The starting design was an antibody Fv that sat across the strands of small ribosomal subunit protein bS6 from an Omnitrophica bacterium, making contact mainly through CDR-H2 and CDR-H3. All structures and outcomes here were computed, and no affinity was measured.

Target sequence: MNRYELVYIVDAHAPQAARDEITKQVTEAASKSDVKVINSQVWLERHRMSFPIKKVWEGTYYLLNIEAPMAAINKMQAFLRLNEQILRFLAIRQENKSA

Starting design: VH: QVQLVQSGAEVKKPGSSVKVSCKASGGSISDLPISWVRQAPGQGLEWMGWIISALAAVNYAQKFQGRVIITADESSNTAYMELNSLKSEDTAVYYCAKQRYGSINDGSSIFHGAFGIWGQGTMVTVSS VL: DIVLTQTPLSLPVSLGDQASISCRSSQSLLHSDGNTYLHWYLQKPGQSPKLLIYKVSNRASGVPDRFSGSGSGTDFTLKISRVEAEDLGVYFCSQTLNFEEITFGAGTKLELK

Here is the predicted structure of the unmutated complex.
């Protein structure tokens, strides 16, 4: 079992209903992949990106703290890649400290 | 192990610009914050900003907003810091630094990490 | 901005002395996740800064156990139980609680009497 931070980016100008659906789809992807979501939050709201993604210049960044084995994370990421409304995502494994 | 190697020392005239490079080896520069920190001779450390290029996220210290541009080129695994409209008080050593976790399942965020890996520094001298 | 005030700015010692360096923050560095984001760096003459202690009290890899950090909220202390020659240099505290405006203390120079 490993801890990860997962960030995903949506168009900041998307209607609220579309953003709510994306959030629901991310939660479903975690559930289908047996990934435990510890918490979820908005990290950066309406952030002016350093370069455009899919011609979008402002994104809202969501941060999930998640826990799962690597195979489950890979499965979740495969679901997220199919979601065209997600501009980009990144899962970063937390390092374990050596004793 | 990740290492950060910076470009060489530069001498610049007031009003010009400088662009310092920071090449990573042994790991990617794109998925964790890369910060730029400077130190004027005999002075303390000043944070300038960070980039997370995999997320298209960049942030600048208030003091440098409008004069600093931080970018990255993933194909060369290199981050850049450009400082414009140079003044004599911009004479300093410029460091790149990478955040690194030393946490064990403690819930720490990657965005609050300490600077565990530092480049060797690049001296920029601004004089007429 | 979160201001970090280090005292003393200069700390003359003899080798083998115990040394104590203070860092005080203008506001609490405790995050809602339960972590306190206060870090210590050592910069030896002519070198880059090196991470010494992260999150108040955790020694970075390779840091001797004669270094210890403590504190909470706004008040933090770095202690060296027996100063060695390789410990000489400038010590900086830093906070990353506000990751949009990371700040450093002014530094404490540890030097021989």
């Amino acid at each position: 079992m490993n801890r990860y931070e997962l960030v995903y980016i949506v168009d900041a100008h998307a209607p609220q209903a579309a953003r709510d659906e994306i959030t629901k789809q991310v939660t479903e992807a975690a559930s289908k992949s047996d990934v435990k979501v510890i918490n979820s939050q908005v990290w950066l709201e309406r952030h002016r990106m350093s370069f455009p993604i899919k011609k979008v210049w402002e994104g809202t960044y969501y941060l999930l703290n998640i826990e799962a084995p690597m195979a489950a994370i890979n499965k979740m990421q495969a679901f997220l890649r199919l979601n065209e409304q997600i501009l980009r995502f990144l899962a970063i494994r937390q390092e374990n400290k050596s004793a | 192990q990740v290492q950060l190697v910076q470009s060489g020392a530069e001498v610049k005239k007031p009003g010009s610009s400088v662009k310092v490079s920071c090449k990573a080896s042994g790991g990617s520069i794109s998925d964790l914050p890369i910060s730029w920190v400077r130190q004027a001779p005999g002075q303390g450390l000043e944070w300038m900003g960070w980039i997370i290029s995999a997320l298209a996220a960049v942030n600048y210290a208030q003091k440098f907003q409008g004069r600093v541009i931080i970018t990255a080129d993933e194909s060369s695994n290199t981050a850049y810091m450009e400082l414009n409209s140079l003044k004599s008080e911009d004479t300093a050593v410029y460091y790149c630094a990478k955040q690194r976790y030393g946490s064990i399942n403690d819930g720490s965020s990657i965005f609050h990490g300490a600077f565990g890996i530092w480049g060797q520094g690049t001296m920029v001298t601004v004089s007429s | 901005d979160i201001v970090l005030t280090q005292t003393p700015l200069s700390l003359p010692v003899s080798l083998g002395d115990q040394a104590s360096i203070s860092c005080r923050s203008s506001q609490s560095l405790l995050h809602s996740d339960g972590n306190t984001y206060l870090h210590w760096y050592l910069q030896k003459p002519g070198q880059s800064p090196k991470l010494l202690i992260y999150k108040v009290s955790n020694r970075a890899s390779g840091v001797p156990d004669r270094f210890s950090g403590s504190g909470s909220g706004t008040d933090f202390t770095l202690k060296i139980s027996r100063v060695e020659a390789e410990d000489l240099g400038v010590y900086f505290c830093s906070q990353t609680l506000n990751f949009e405006e990371i700040t450093f203390g002014a530094g404490t120079k540890l030097e021989l009497k």

Numbering is sequential along each chain, and residues without a VH or VL label belong to the target. In CDR-H2, VH L55 lay against V7, I9 and L90, while VH A56 paired its backbone with that of S50. In CDR-H3, VH S109 and VH I110 hydrogen-bonded to E5, and VH F111 covered V7, W43 and L63. VL F99 also rested on W43.

The first candidate changed VH S to H at position 53 and I to V at position 104, and predicted affinity increased. VH H53 settled against F51, which the serine had only grazed. VH 104 moved from N96 to R3, Q94 and E95, pairing its backbone with that of E95. Either change could have helped, and both entered the baseline, the best design so far.

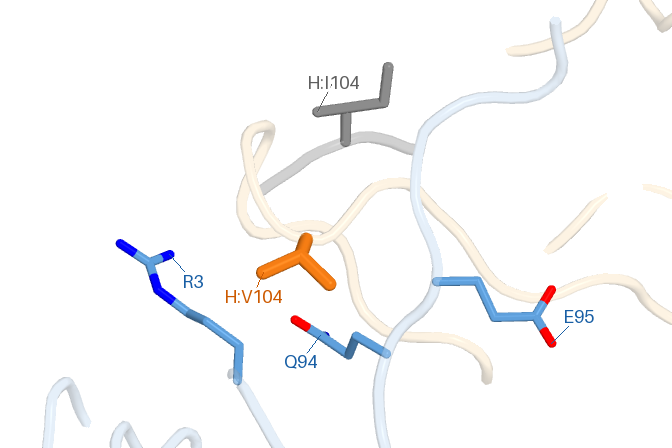
VH I to V at position 104 is shown near target R3, Q94 and E95 (blue), with the old side chain (gray) overlaid on the pose of the new (orange). In every panel, a dashed line is a polar contact in that particular model; the text goes by what most predictions agree on, which may be fewer bonds.

VH D to K at position 31, with VL Y to G at position 54, was predicted to stabilize the complex. VH K31 packed against L90 and I92, perhaps because its long aliphatic stem suited them better than a short carboxylate. The VL framework substitution removed only a marginal contact with K97. Both were carried forward.

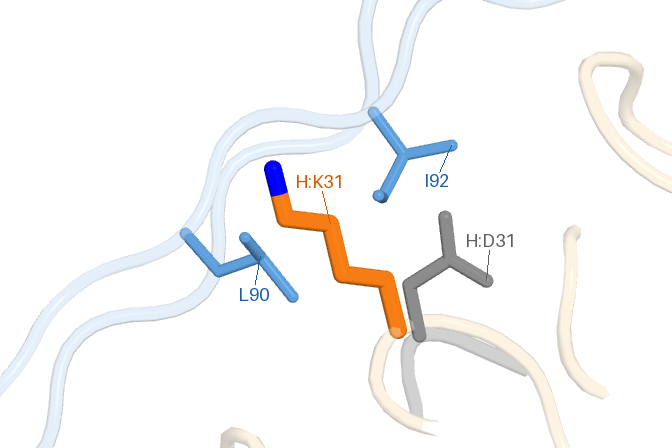
VH D to K at position 31 is shown beside L90 and I92.

Changing VH L to Y at position 55 and V to H at position 58 sharply decreased predicted affinity. VH Y55 kept V7 and L90 and added packing with Y61, while VH H58 added a hydrogen bond to S50. These contacts did not explain the loss, though the ring may have fitted the hydrophobic patch less well than leucine.

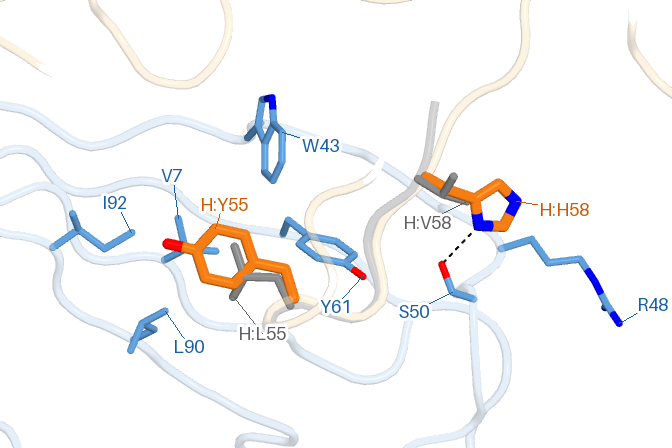
VH L to Y at position 55 and V to H at position 58 appear with V7, S50, Y61 and L90.

Three VH substitutions came next: V to A at position 58, I to L at position 110 and F to G at position 111. Predicted affinity rose. VH A58 largely let go of H47 and S50, and VH G111 gave up W43 and L63. VH L110 shifted its packing from E5 and I92 to W43, its backbone now bonding to both E5 and W43. Elsewhere, VH Y101 engaged E5 and VL E100 reached L44. Removing the phenyl ring may have let the loops reseat, but no substitution was isolated. All three joined the baseline.

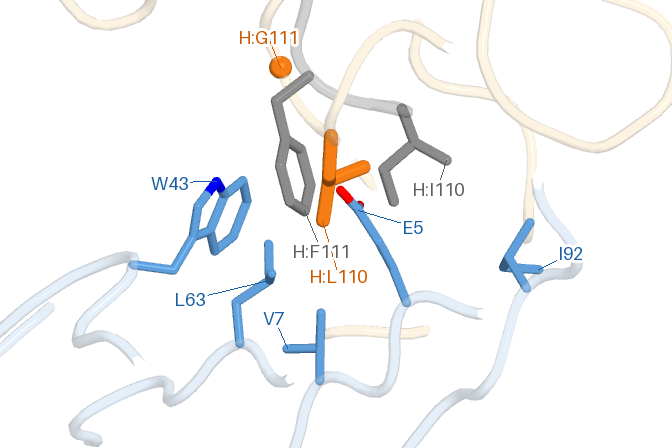
VH I to L at position 110 and F to G at position 111 appear with E5, W43 and L63.

A candidate with VH L to R at position 55, A to S at position 58 and S to E at position 109 was predicted to destabilize the complex severely. VH R55 formed a salt bridge with E5, and VH S58 a backbone hydrogen bond to H47, but VH E109 and VH L110 no longer bonded to E5. A charge on the hydrophobic patch and an acid near E5 were both plausible liabilities.

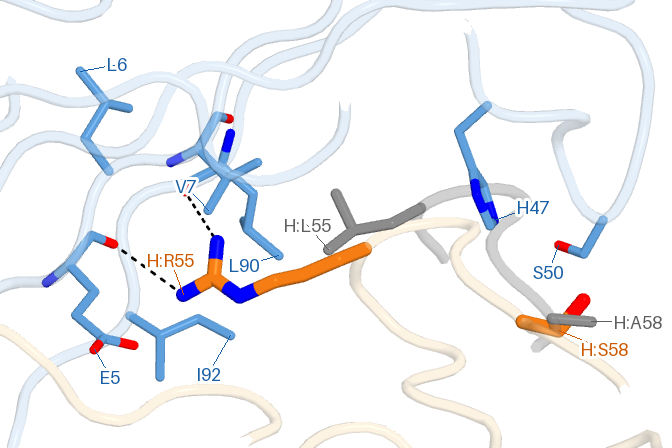
VH L to R at position 55 and A to S at position 58 appear with E5, V7 and H47.

With VH A to S at position 54, L to W at position 55 and S to R at position 109, predicted affinity fell steeply. VH S54 preserved the backbone bond to R88, VH W55 extended its packing to I92, and VH R109 bonded to N65 instead of E5. The indole's bulk or the lost E5 bond may have been responsible.

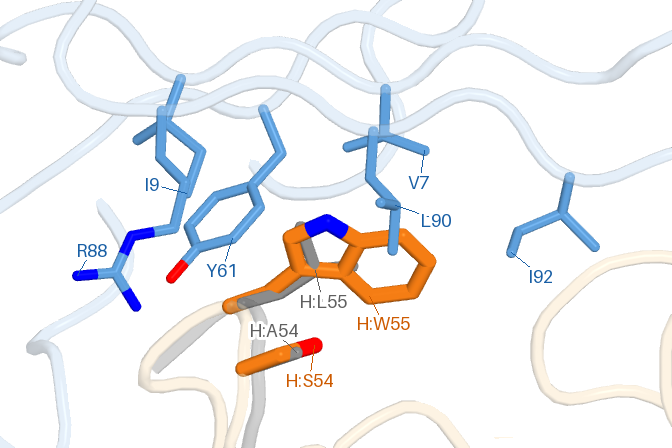
VH L to W at position 55 and A to S at position 54 appear with V7, R88 and L90.

Substituting VH H to K at position 53 and L to F at position 110 lowered predicted affinity. The lysine scarcely reached F51, where histidine had packed. VH F110 spread beyond W43 onto E5, V7, L63 and I92, but VH S109 lost its bond to E5. The wider coverage apparently did not compensate.

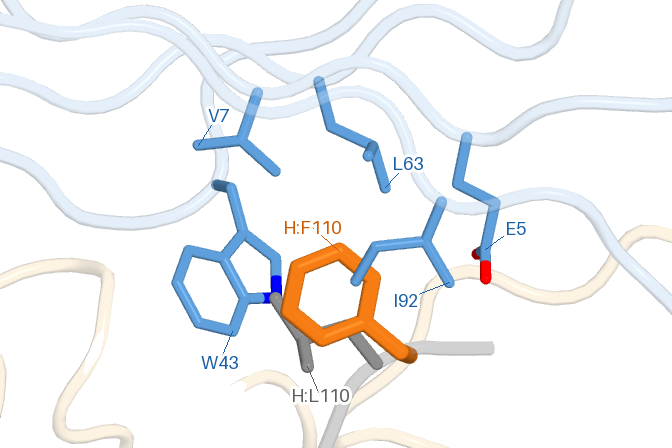
VH L to F at position 110 is shown among E5, V7, W43, L63 and I92.

Together, VH A to F at position 56, S to A at position 103 and S to T at position 109 were predicted to destabilize the complex. VH F56 reached R88 but lost the backbone bond to Y61, suggesting that the ring displaced the loop. VH T109 gave up the E5 hydrogen bond, while VH 103 remained peripheral.

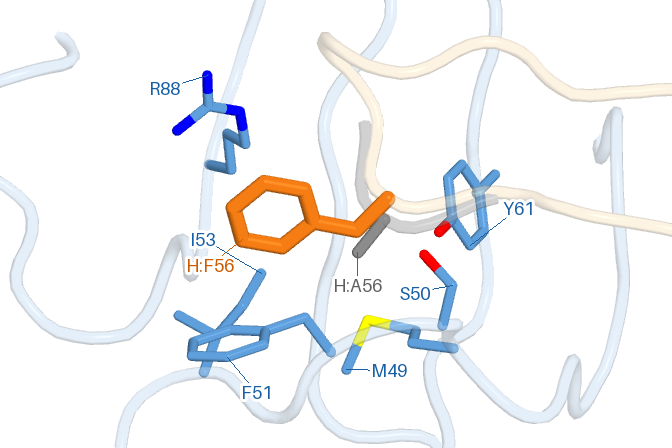
VH A to F at position 56 is shown with S50, F51, Y61 and R88.

Pairing VH L to Y at position 55 with S to A at position 103 decreased predicted affinity. Tyrosine reproduced leucine's contacts, and VH 103, formerly marginal, gained packing with R93 and Q94 and a backbone bond to R93. The contacts offered no explanation, although tyrosine at VH 55 had again accompanied a loss.

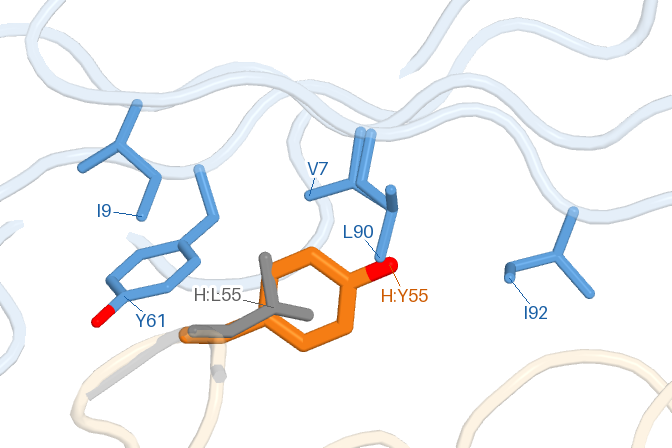
VH L to Y at position 55 is shown with V7, Y61 and L90.

The next candidate carried VH H to Y at position 53 and L to F at position 110, and its predicted affinity dropped. VH Y53 retained F51, VH F110 added V7 and I92, and VH G102 gained a backbone bond to E95. No lost contact accounted for this, but two declines with phenylalanine hinted that VH 110 was poorly suited to a ring.

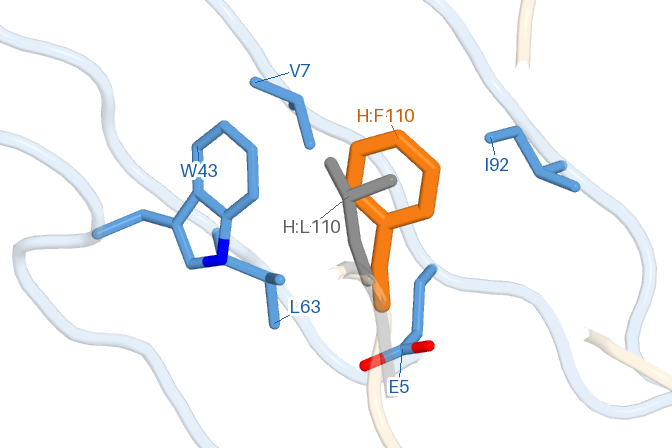
VH L to F at position 110 is shown with V7, W43 and I92.

VH A to G at position 56, A to K at position 58 and L to I at position 110 were predicted to leave the complex less stable. VH G56 kept its pairing with S50 but lost F51, I53 and the Y61 bond, suggesting that alanine's methyl group helped seat the loop. VH K58 gained H47 and S50, and VH I110 added L63, without rescuing the candidate.

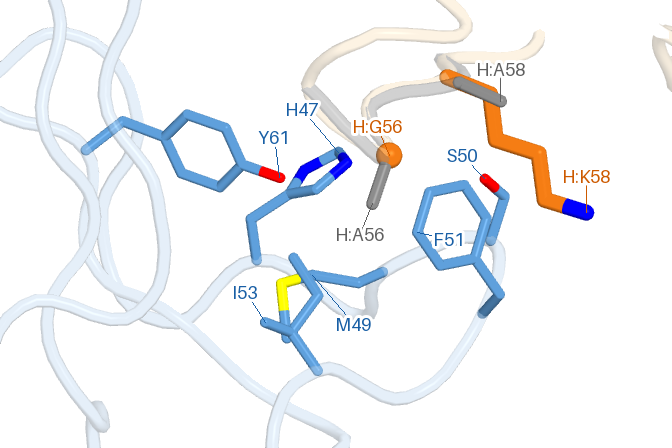
VH A to G at position 56 and A to K at position 58 appear with H47, S50, F51 and I53.

Introducing VH L to P at position 55 and A to Y at position 56 caused a large decrease in predicted affinity. The Fv could not be placed reliably, so its new contacts were unknown. A proline beside a bulky ring may have distorted the segment that had held V7, L90 and S50.

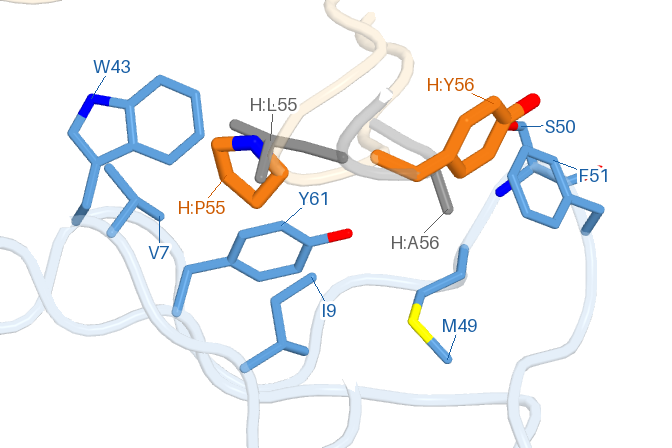
VH L to P at position 55 and A to Y at position 56 are overlaid on the baseline pose near V7, S50 and Y61.

Another candidate combined VH L to Y at position 55, VH G to S at position 102 and VL E to F at position 100, which was predicted to destabilize the complex greatly. VH Y55 added packing with Y61 and I92, VH S102 stayed marginal, and VL F100 kept L44. However, VH Y101, VH S109 and VH L110 all lost their hydrogen bonds to E5, possibly because the tyrosine crowded CDR-H3.

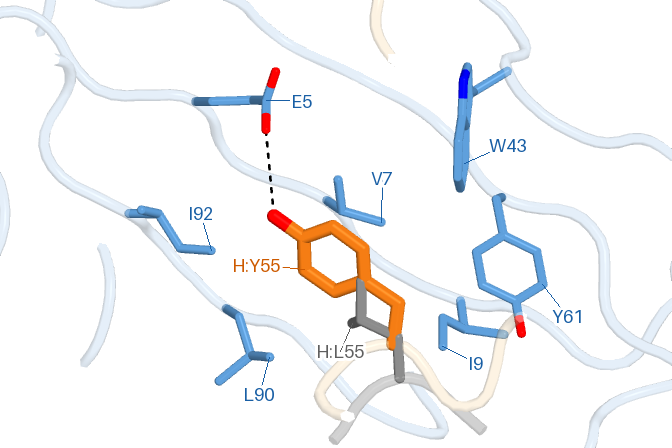
VH L to Y at position 55 is shown with E5, V7, Y61 and I92.

VH Y to E at position 101 and S to G at position 108 left predicted affinity essentially unchanged, so the baseline stood. VH E101 abandoned E5, I92 and Q94, and VH G108 lost a faint contact with Q94. The tyrosine's contacts therefore seemed dispensable.

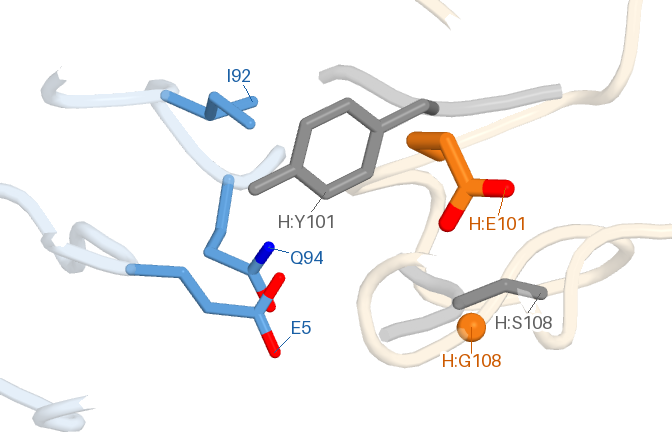
VH Y to E at position 101 and S to G at position 108 appear with E5, I92 and Q94.

After VH A to P at position 56 and Y to F at position 101, predicted affinity decreased. Proline, which has no amide hydrogen, kept F51 but lost the bonds to S50 and Y61, and the neighboring VH A54 and VH L55 lost their backbone bonds too. VH F101 lost its E5 hydrogen bond, but that loss had just been tolerated, making proline the likelier cause.

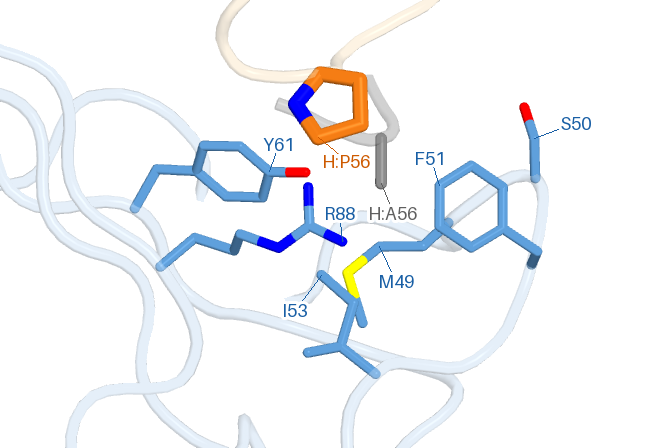
VH A to P at position 56 is shown with S50, F51 and Y61.

VH L to E at position 55, alongside VL F to Y at position 99, was predicted to be strongly destabilizing. No trustworthy pose emerged. Placing a carboxylate where leucine had met V7 and L90 seemed more costly than adding a hydroxyl near W43 and L44, though the two were not separated.

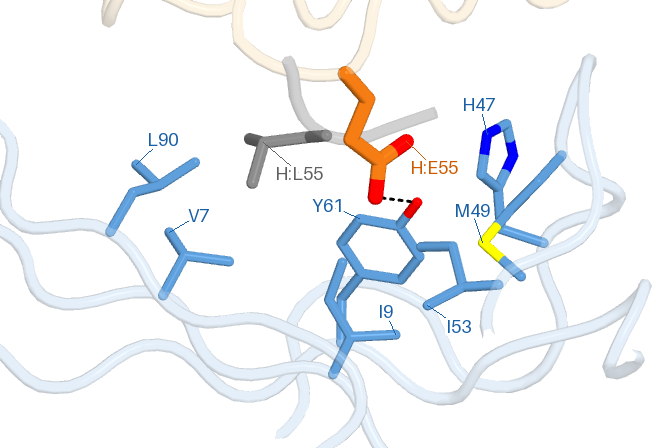
VH L to E at position 55 is shown with V7, I9 and L90.

With VH A to V at position 56 and L to T at position 110 came a steep fall in predicted affinity. VH V56 kept its S50 pairing but traded I53 for packing with M49, S50 and R88. VH T110 added a side-chain bond to E5, while VH Y101 lost its hold there. The cause was unclear, though either beta-branched residue might have strained its loop.

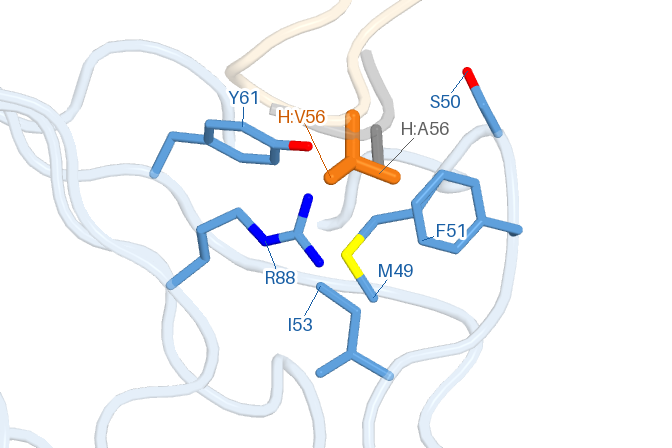
VH A to V at position 56 is shown with M49, S50, F51 and R88.

Changing VH G to S at position 102 and G to L at position 107 made no appreciable difference to predicted stability. Both residues packed against Q94, where the glycines had offered little or nothing, and VH Y101 reached R93. Extra contact at this edge apparently added little, and neither substitution was kept.

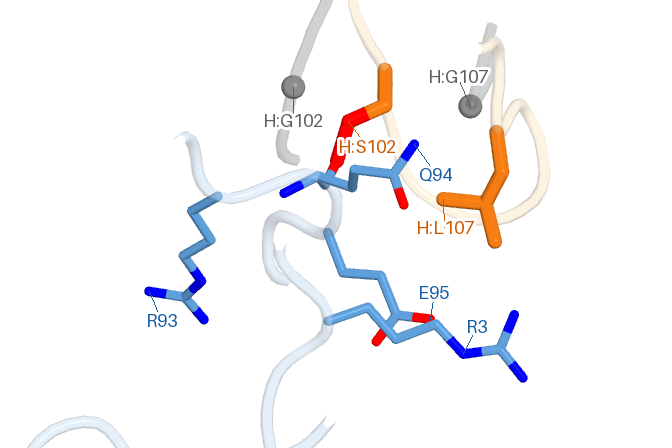
VH G to S at position 102 and G to L at position 107 appear near R93, Q94 and E95, with the old binder overlaid on the new pose.

The best design was therefore the fourth candidate, with predicted affinity far above that of the start. It carried VH K31, H53, A58, V104, L110 and G111, together with VL G54.

Final design: VH: QVQLVQSGAEVKKPGSSVKVSCKASGGSISKLPISWVRQAPGQGLEWMGWIIHALAAANYAQKFQGRVIITADESSNTAYMELNSLKSEDTAVYYCAKQRYGSVNDGSSLGHGAFGIWGQGTMVTVSS VL: DIVLTQTPLSLPVSLGDQASISCRSSQSLLHSDGNTYLHWYLQKPGQSPKLLIGKVSNRASGVPDRFSGSGSGTDFTLKISRVEAEDLGVYFCSQTLNFEEITFGAGTKLELK

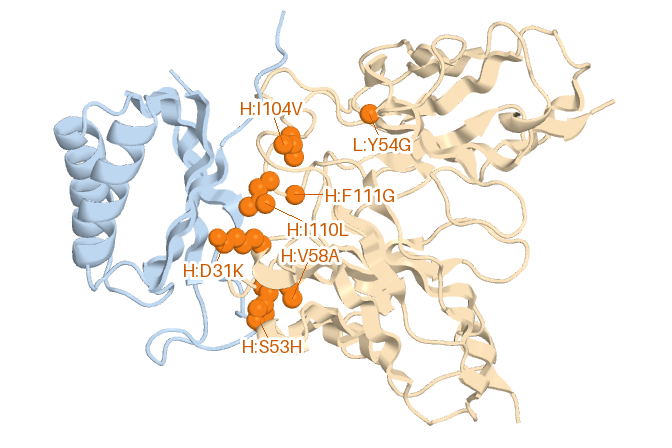
The final complex is shown with the target pale blue, the binder pale orange and the side chains that differ from the start as orange spheres.

For this target, the predictions favored a CDR-H2 with leucine at VH 55 against V7 and L90, and alanine at VH 56 against F51 and I53, with its backbone bonded to S50 and Y61. Around that core they favored histidine at VH 53 on F51, lysine at VH 31 on L90, a small hydroxyl at VH 109 for E5, and leucine at VH 110 on W43, while VL F99 lay against W43 and L44. Because substitutions always came in groups, these preferences were inferences. The choices to avoid appeared to be aromatic, charged or proline residues at VH 55, glycine or anything larger than alanine at VH 56, and aromatic or beta-branched residues at VH 110. Overall, the predictions favored modest side chains that preserved the hydrogen bonds at the core over larger ones that simply touched more of the target.